Mini-ribonuclease 3 is a small bacterial enzyme that trims ribosomal RNA. The site considered here lies mostly on its helices and neighboring loops, a surface of mixed nonpolar and charged side chains.

Target sequence: MNTSDCLLEQIHRVFPADKCDIRTISPLKLAYVGDAVFEIIVRTLVLDTTGGPVKKLHRKTSSLVNAATQSYIITTILPELTEQEGAVFRRGRNAKTSTMSRHADIQDYRNATGLEALYGYLYLTNQTERAVNLLKYAIERMEIPDAQKRGTNEQS

The starting design, a 66-residue minibinder with three helices: DEEERRAQARRVLELMRQLAEAGGDVRYARLMILFGFGILQMKDPEERTRSVADLAEDTAEFLAEQ

Modelled complex:
């Protein structure tokens, strides 16, 4: 627990709201919240690990808070998701029905939306520790692409 | 332009390799590697160029820590 309650509980204490079944919140609304949740986690990591001017912090944040990187993150953590978490991710991913859905770039945007929906769900259900730990899991398991093998020169 | 992007990608991948082979705080090194991955995905040439420089500076500082 942070000071006394998590952020969500503190918000609801000051601005009371009627209860809402999390399962009735649309996946795009979950992603709307999750966009901010994922970003505040990343910004915290950047602030804690980066010296220099604010412009550098923004650039580093942008390198993580983007569709391609978020797509990589979610595909890395898929094996760790519970059945419920996977369902939320898929609802978010499938809610994005853009006209270019079969292009690789569009798959990244869909995956990123699914990741954001998952993070919104975790926040709205008081599971922010889980959200942070999933990012930790991705960081610990990332593999470096074929960096020094000059793979672009050879077809294999 | 494409040649420049490829040269930057090779540089980023090399920095990521140096981070992977360095000792010390494994979690921090892997976080920096994730930043490298993010840079590899950048489309804006100016933002990418600045970010490559940021990574090079941060990698040098990390490696100097020994």
């Amino acid at each position: 627990m942070n000071t006394s309650d998590c952020l969500l509980e503190q918000i609801h204490r000051v601005f009371p709201a009627d209860k809402c079944d999390i399962r009735t919140i649309s996946p795009l609304k979950l992603a709307y919240v999750g966009d901010a949740v994922f970003e505040i986690i990343v910004r915290t990591l950047v602030l804690d690990t980066t010296g220099g001017p604010v412009k550098k912090l923004h650039r580093k944040t942008s390198s993580l808070v983007n569709a391609a990187t978020q797509s990589y993150i979610i595909t890395t953590i898929l094996p760790e998701l519970t059945e419920q978490e996977g369902a939320v991710f898929r609802r978010g991913r499938n809610a994005k029905t853009s006209t270019m859905s079969r292009h690789a770039d569009i798959q990244d945007y869909r995956n990123a939306t699914g990741l954001e929906a998952l993070y919104g769900y975790l926040y709205l259900t008081n599971q922010t520790e889980r959200a942070v730990n999933l990012l930790k899991y991705a960081i610990e398991r990332m593999e470096i692409p074929d960096a020094q093998k000059r793979g672009t020169n050879e077809q294999s | 332009d494409e040649e420049e992007r490829r040269a930057q990608a090779r540089r980023v991948l090399e920095l990521m390799r140096q981070l992977a082979e360095a000792g010390g705080d494994v979690r921090y090194a892997r976080l920096m590697i994730l930043f490298g991955f993010g840079i590899l995905q950048m489309k804006d040439p100016e933002e990418r160029t600045r970010s490559v420089a940021d990574l090079a500076e941060d990698t040098a500082e990390f490696l100097a820590e020994q």

Every structure and binding outcome below was computed, and none was measured. Each mutant was built on, and compared with, the working design, meaning the best one so far.

## Mutant 1: F35I

F35, on the binder's second helix, lay against the target's V46, K60 and L64. With isoleucine there, the binder was predicted to bind better and became the working design. I35 gave up V46, but the binder's L31 reached the target's L64, and L34 reached T69 and I73. The smaller side chain probably let the helix settle closer.

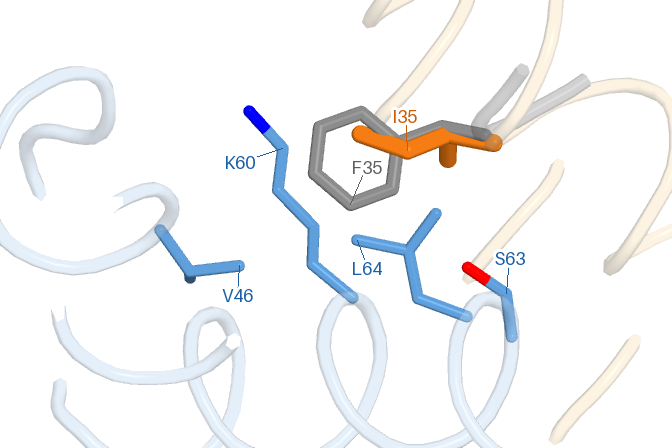
F35I beside the target's V46, K60, S63 and L64, with the old side chain gray, the new one orange and target residues blue. Only one of the repeated predictions is pictured each time, with dashes for its possible hydrogen bonds; the text follows the consensus of the predictions, so the two can differ.

## Mutant 2: Y28K and F37Y

On the same helix, Y28 touched the target's T49, while F37 sat among T69, Y72, M142 and P145. The pair of mutations was predicted to be damaging and was dropped. K28 still met T49, but Y37 lost M142 and P145. Either the added hydroxyl or the missing ring at 28 could have been responsible.

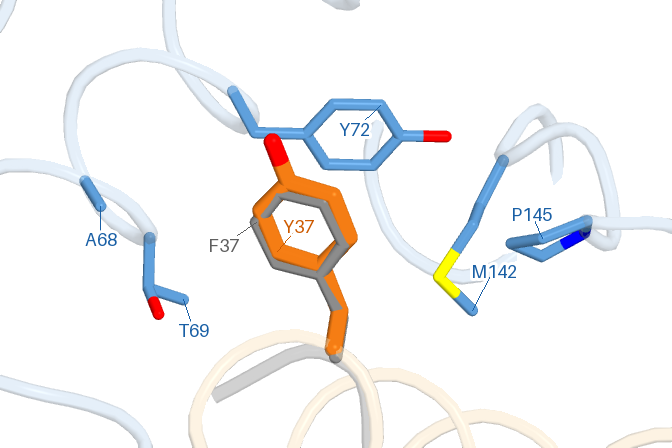
F37Y near the target's T69, Y72, M142 and P145.

## Mutant 3: F37Y and R50Q

F37Y returned with a mutation of R50, a third-helix residue pressed against the target's similarly positive R59. Predicted binding was about the same, so the working design stayed. Q50 still touched R59, and Y37 kept all four of phenylalanine's partners, suggesting that tyrosine can fit here.

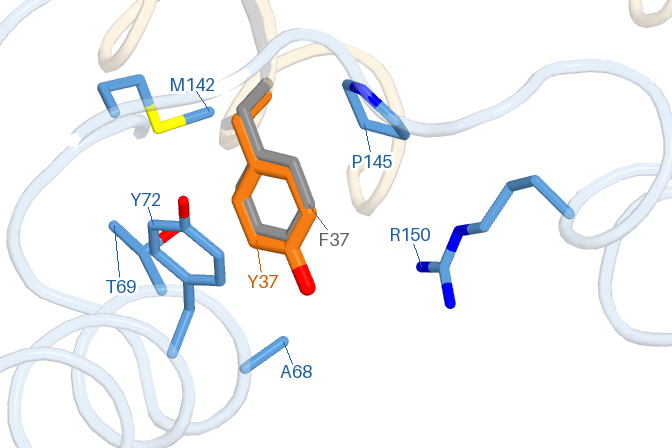
F37Y with the target's Y72, M142, P145 and R150.

## Mutant 4: R27L and R50Q

Like R50, the second helix's R27 faced a positive charge, the target's K136. Replacing both arginines was predicted to be advantageous, and both mutations were kept. L27 nestled against the target's K136 and I139, and Q50 hydrogen-bonded to R59. Relief of charge repulsion likely helped, though neither mutation was tested alone.

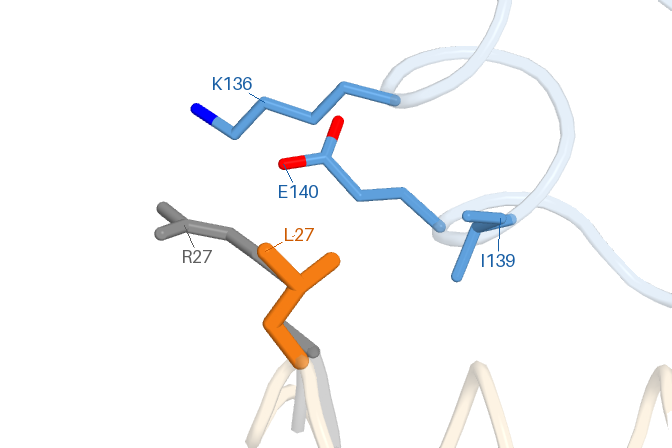
R27L beside the target's K136, I139 and E140.

## Mutant 5: G38T and M42N

The second helix's G38 grazed the target's S63, N66 and T69, and M42, in the following loop, rested on S63. This mutant was predicted to bind far worse. T38 hydrogen-bonded to the backbone of S63, N42 had no stable partner, and the binder shifted, pulling F37 off the target's T69 and Y72. Threonine may have been too bulky for so close an approach.

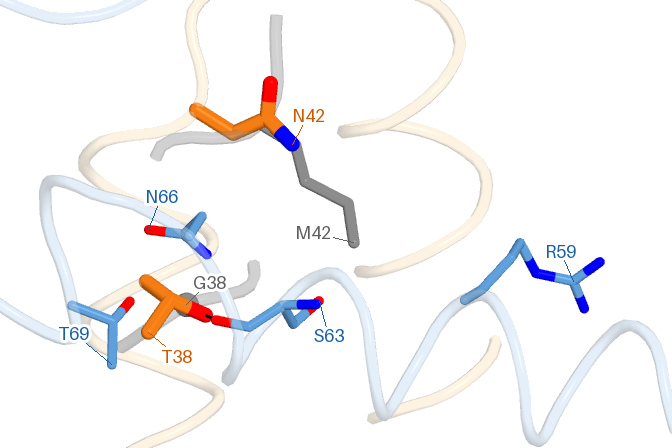
G38T and M42N with the target's R59, S63, N66 and T69.

## Mutant 6: R17E and D58L

R17, on the first helix, brushed the target's I144, while D58, on the third, formed salt bridges with K56 and K60. Together the mutations were predicted to be highly damaging. E17 leaned on I144 and L58 on K60, but both bridges were gone, plausibly the larger cost.

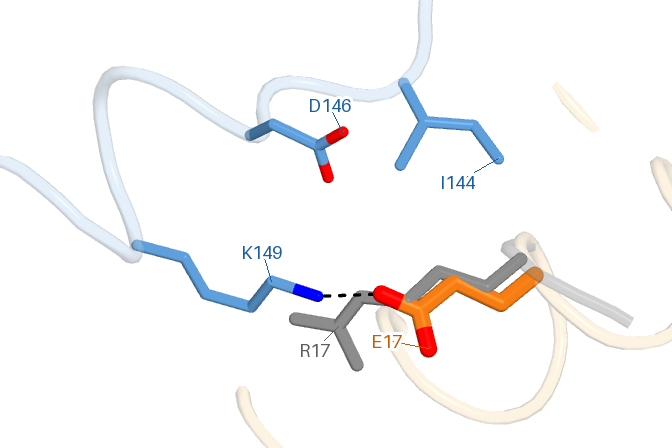
R17E near the target's I144, D146 and K149.

## Mutant 7: L27E and R30I

L27 touched the target's K136 and I139. One turn along, R30 lay across the target's I139 and E140 and hydrogen-bonded to the backbone of M142. Mutating both gave a binder predicted to bind much worse. E27 gained a salt bridge with K136, but I30 held only I139, and the binder's L31 lost the target's L64 and I139. One new charge pair apparently could not replace the lost packing and hydrogen bond.

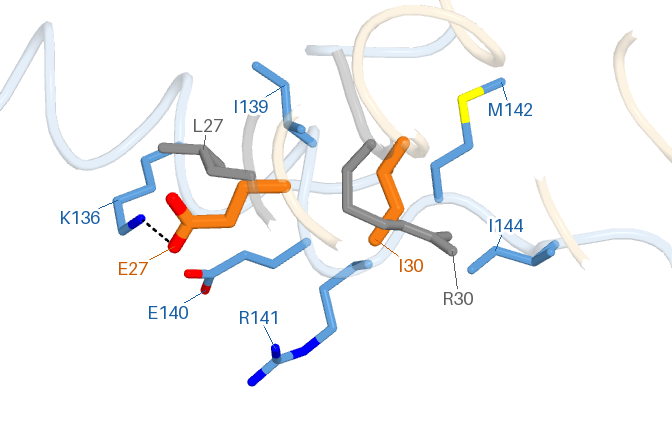
L27E and R30I beside the target's K136, I139, E140 and M142.

## Mutant 8: F37M and S51T

The ring of F37 contacted the target's T69, Y72 and M142, whereas the third helix's S51 scarcely reached R59. The result was predicted to bind far worse. Of those three partners, M37 retained only Y72, and T51 stayed peripheral, so losing the broad ring seems the likelier cause.

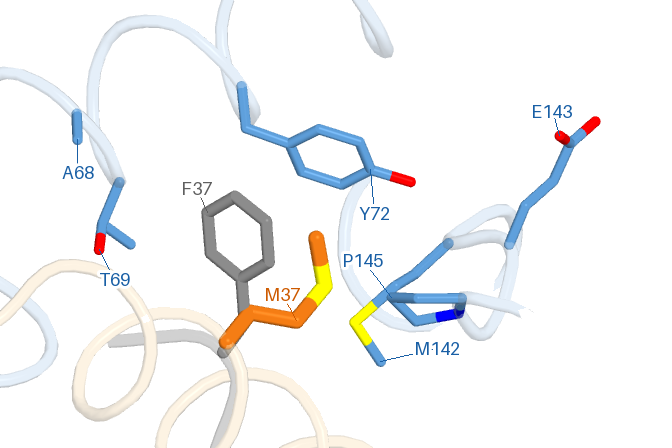
F37M among the target's T69, Y72, M142 and P145.

## Mutant 9: Q8E

Q8, on the first helix, had no lasting contact with the target. Glutamate was predicted to be tolerated, with no gain to carry forward. E8 found no partner either, presumably because it sat away from the interface.

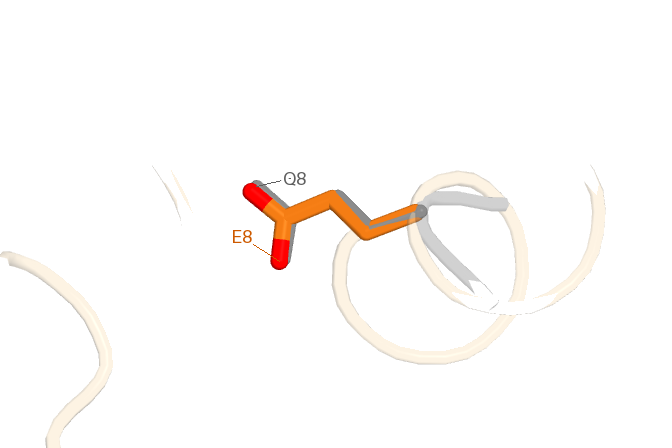
Q8E, with no target residue close enough to show.

## Mutant 10: M16W and I33V

The first helix's M16 skimmed the target's I144, and the second helix's I33 touched M142 and I144. Predicted binding hardly changed, and neither mutation was kept. W16 settled onto I144 while V33 lost M142, so the larger and smaller side chains may have offset each other.

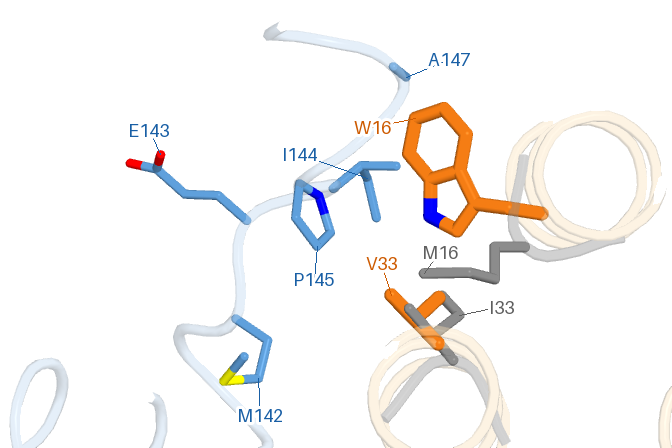
M16W and I33V near the target's M142, I144 and P145.

## Mutant 11: R11E

R11 was another first-helix residue without a regular target partner. Reversing its charge was predicted to make little difference, and the working design stood. E11 was likewise unengaged, probably too distant for its charge to matter.

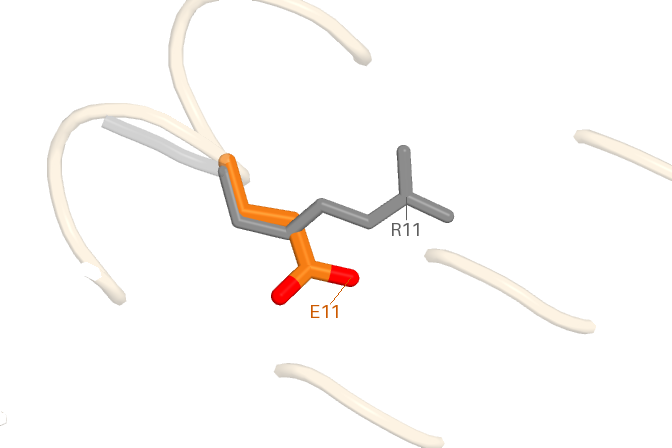
R11E, with no target residue near enough to draw.

## Mutant 12: L34F and I35N

Midway along the second helix, L34 touched the target's L64, T69, Y72, I73 and M142, and I35 touched K60 and L64. These mutations were predicted to be damaging. F34 traded Y72 for I139, while N35 left L64 and hydrogen-bonded to the target's S63. The binder's L27 also lost both its partners. Extra bulk, added polarity or both may have disturbed this nonpolar patch.

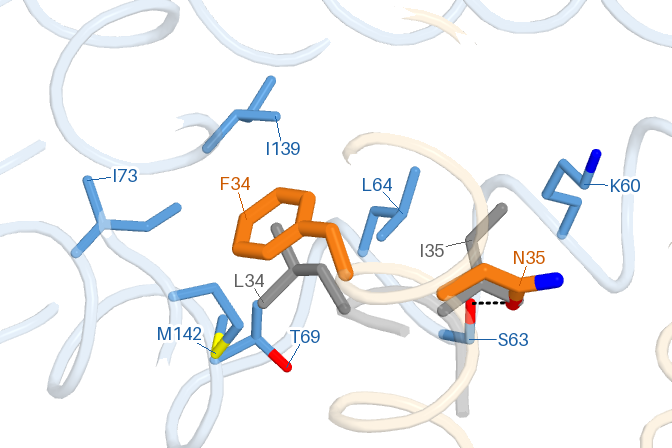
L34F and I35N with the target's K60, S63, L64, I73 and I139.

## Mutant 13: R30I and D54E

R30 held the target's I139, E140 and M142 backbone, and the third helix's D54 touched K56 and formed a salt bridge with R59. The double mutant was predicted to bind far worse. It could not be placed reliably on the target, so no contacts explain the result. R30I is a suspect, having also appeared in mutant 7.

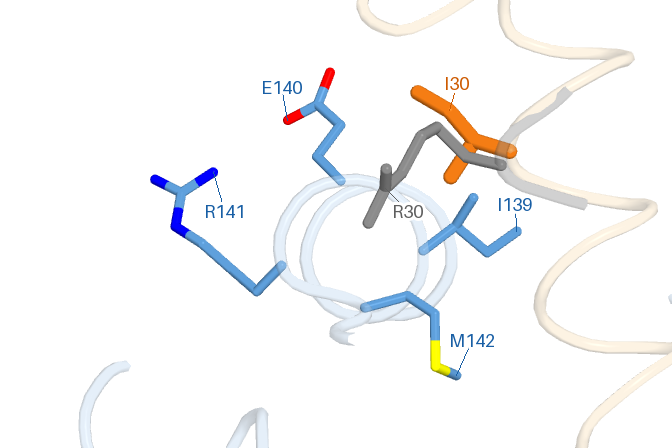
R30I with the target's I139, E140, R141 and M142.

## Mutant 14: Q41N and E47L

Q41, ending the second helix, touched the target's A68, and the third helix's E47 only brushed R59 and S62. This mutant was predicted to bind better and became the working design. N41 kept A68, and L47 lay against R59, perhaps along its hydrocarbon stretch. The binder's G38 backbone gained a hydrogen bond to the target's N66, and M42 reached S62. That suggests a snugger fit, which either mutation might have allowed.

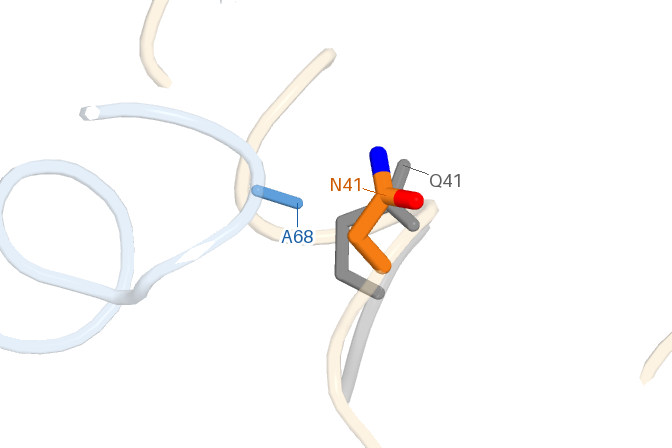
Q41N beside the target's A68.

## Mutant 15: M42Q and D58W

The binder's M42 rested on the target's S62 and S63, while D58 bridged K56 and K60. The mutations were predicted to be tolerated but were not adopted. The binder moved, putting Q42 on the target's A68 and W58 across R59, K60 and S63. Tryptophan's broad face may have compensated for the missing salt bridges.

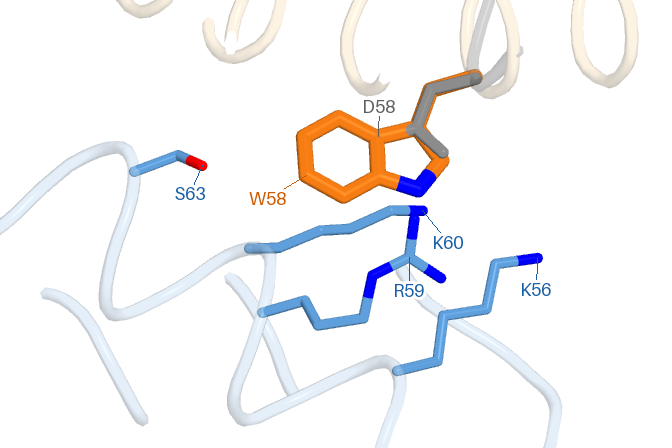
D58W near the target's K56, R59, K60 and S63, with the old binder laid onto the new pose.

## Mutant 16: N41Q and D58L

N41, which touched the target's A68, reverted to glutamine, and the lysine-bridging D58 again became leucine. The combination was predicted to be severely damaging. Q41 met the target's Y72 and hydrogen-bonded to D108, and L58 touched both lysines, but the binder shifted and R30 lost its backbone hydrogen bond. As in mutant 6, leucine probably offered too little in exchange for the charge.

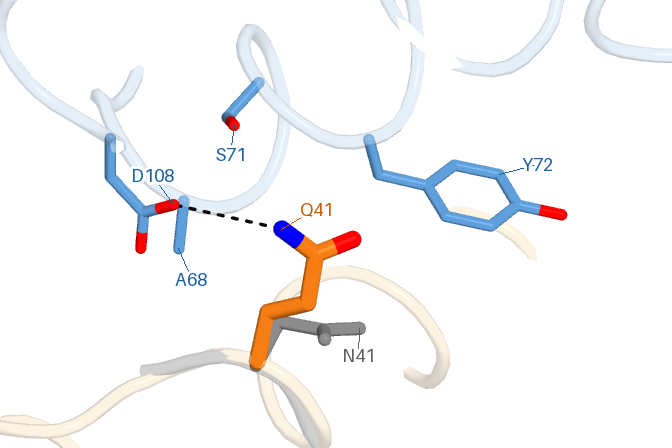
N41Q near the target's A68, Y72 and D108, with the old binder overlaid on the new pose.

## Mutant 17: F37Q and D58E

By now F37 contacted the target's A68, T69, Y72, M142 and P145, and D58 still paired with K56 and K60. Mutating both gave a binder predicted to bind worse. E58 preserved both bridges, although the binder's E57 lost its own to K56. Q37 kept only M142, again pointing to the missing ring as a likely cause.

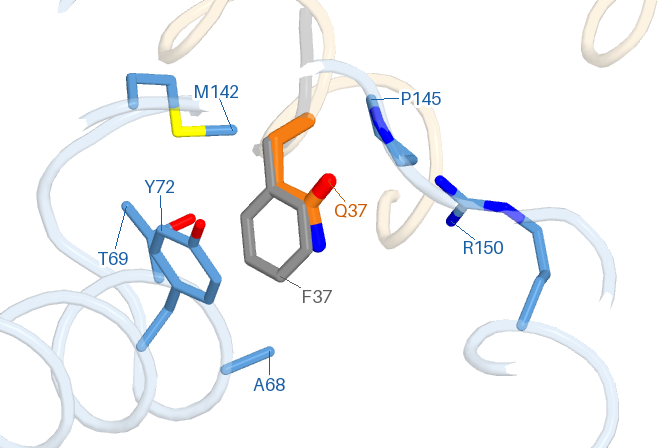
F37Q among the target's A68, T69, Y72, M142 and P145.

## What this target wants

The best design carried R27L, F35I, Q41N, E47L and R50Q. It was predicted to bind far better than the start, with a confidently modelled interface.

Final sequence: DEEERRAQARRVLELMRQLAEAGGDVLYARLMILIGFGILNMKDPELRTQSVADLAEDTAEFLAEQ

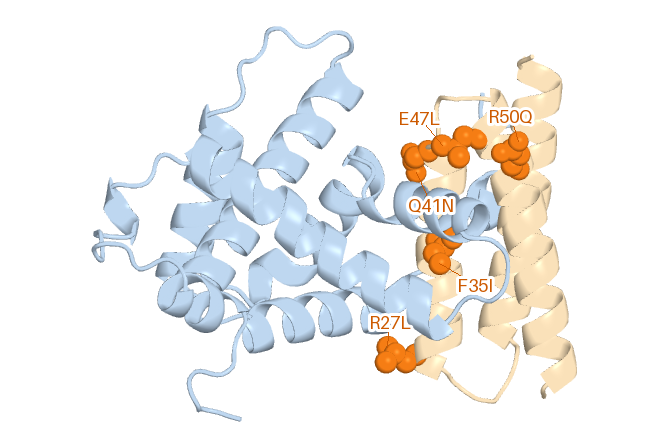
The final complex, with the target pale blue, the binder pale orange and the side chains that differ from the start as orange spheres.

The predictions favored a nonpolar second helix at the center of the interface. The binder's aliphatic L31, L34 and I35 gathered around the target's L64, and an aromatic ring at 37 spanned the target's T69, Y72 and M142. Nearby, the favored binder residues were leucine at 27, arginine at 30 to reach the target's backbone, and tiny glycine at 38.

On the third helix, the predictions favored uncharged L47 and Q50 against the target's R59, with acidic D54, E57 and D58 facing its K56, R59 and K60. Binder positions 8 and 11 accepted glutamate with little effect.

Most mutations came in pairs, so individual blame is tentative. Still, the predictions argued against positive charges facing the target's K136 and R59, and against giving the binder isoleucine at 30, a ringless side chain at 37, extra bulk at 38 or leucine at 58.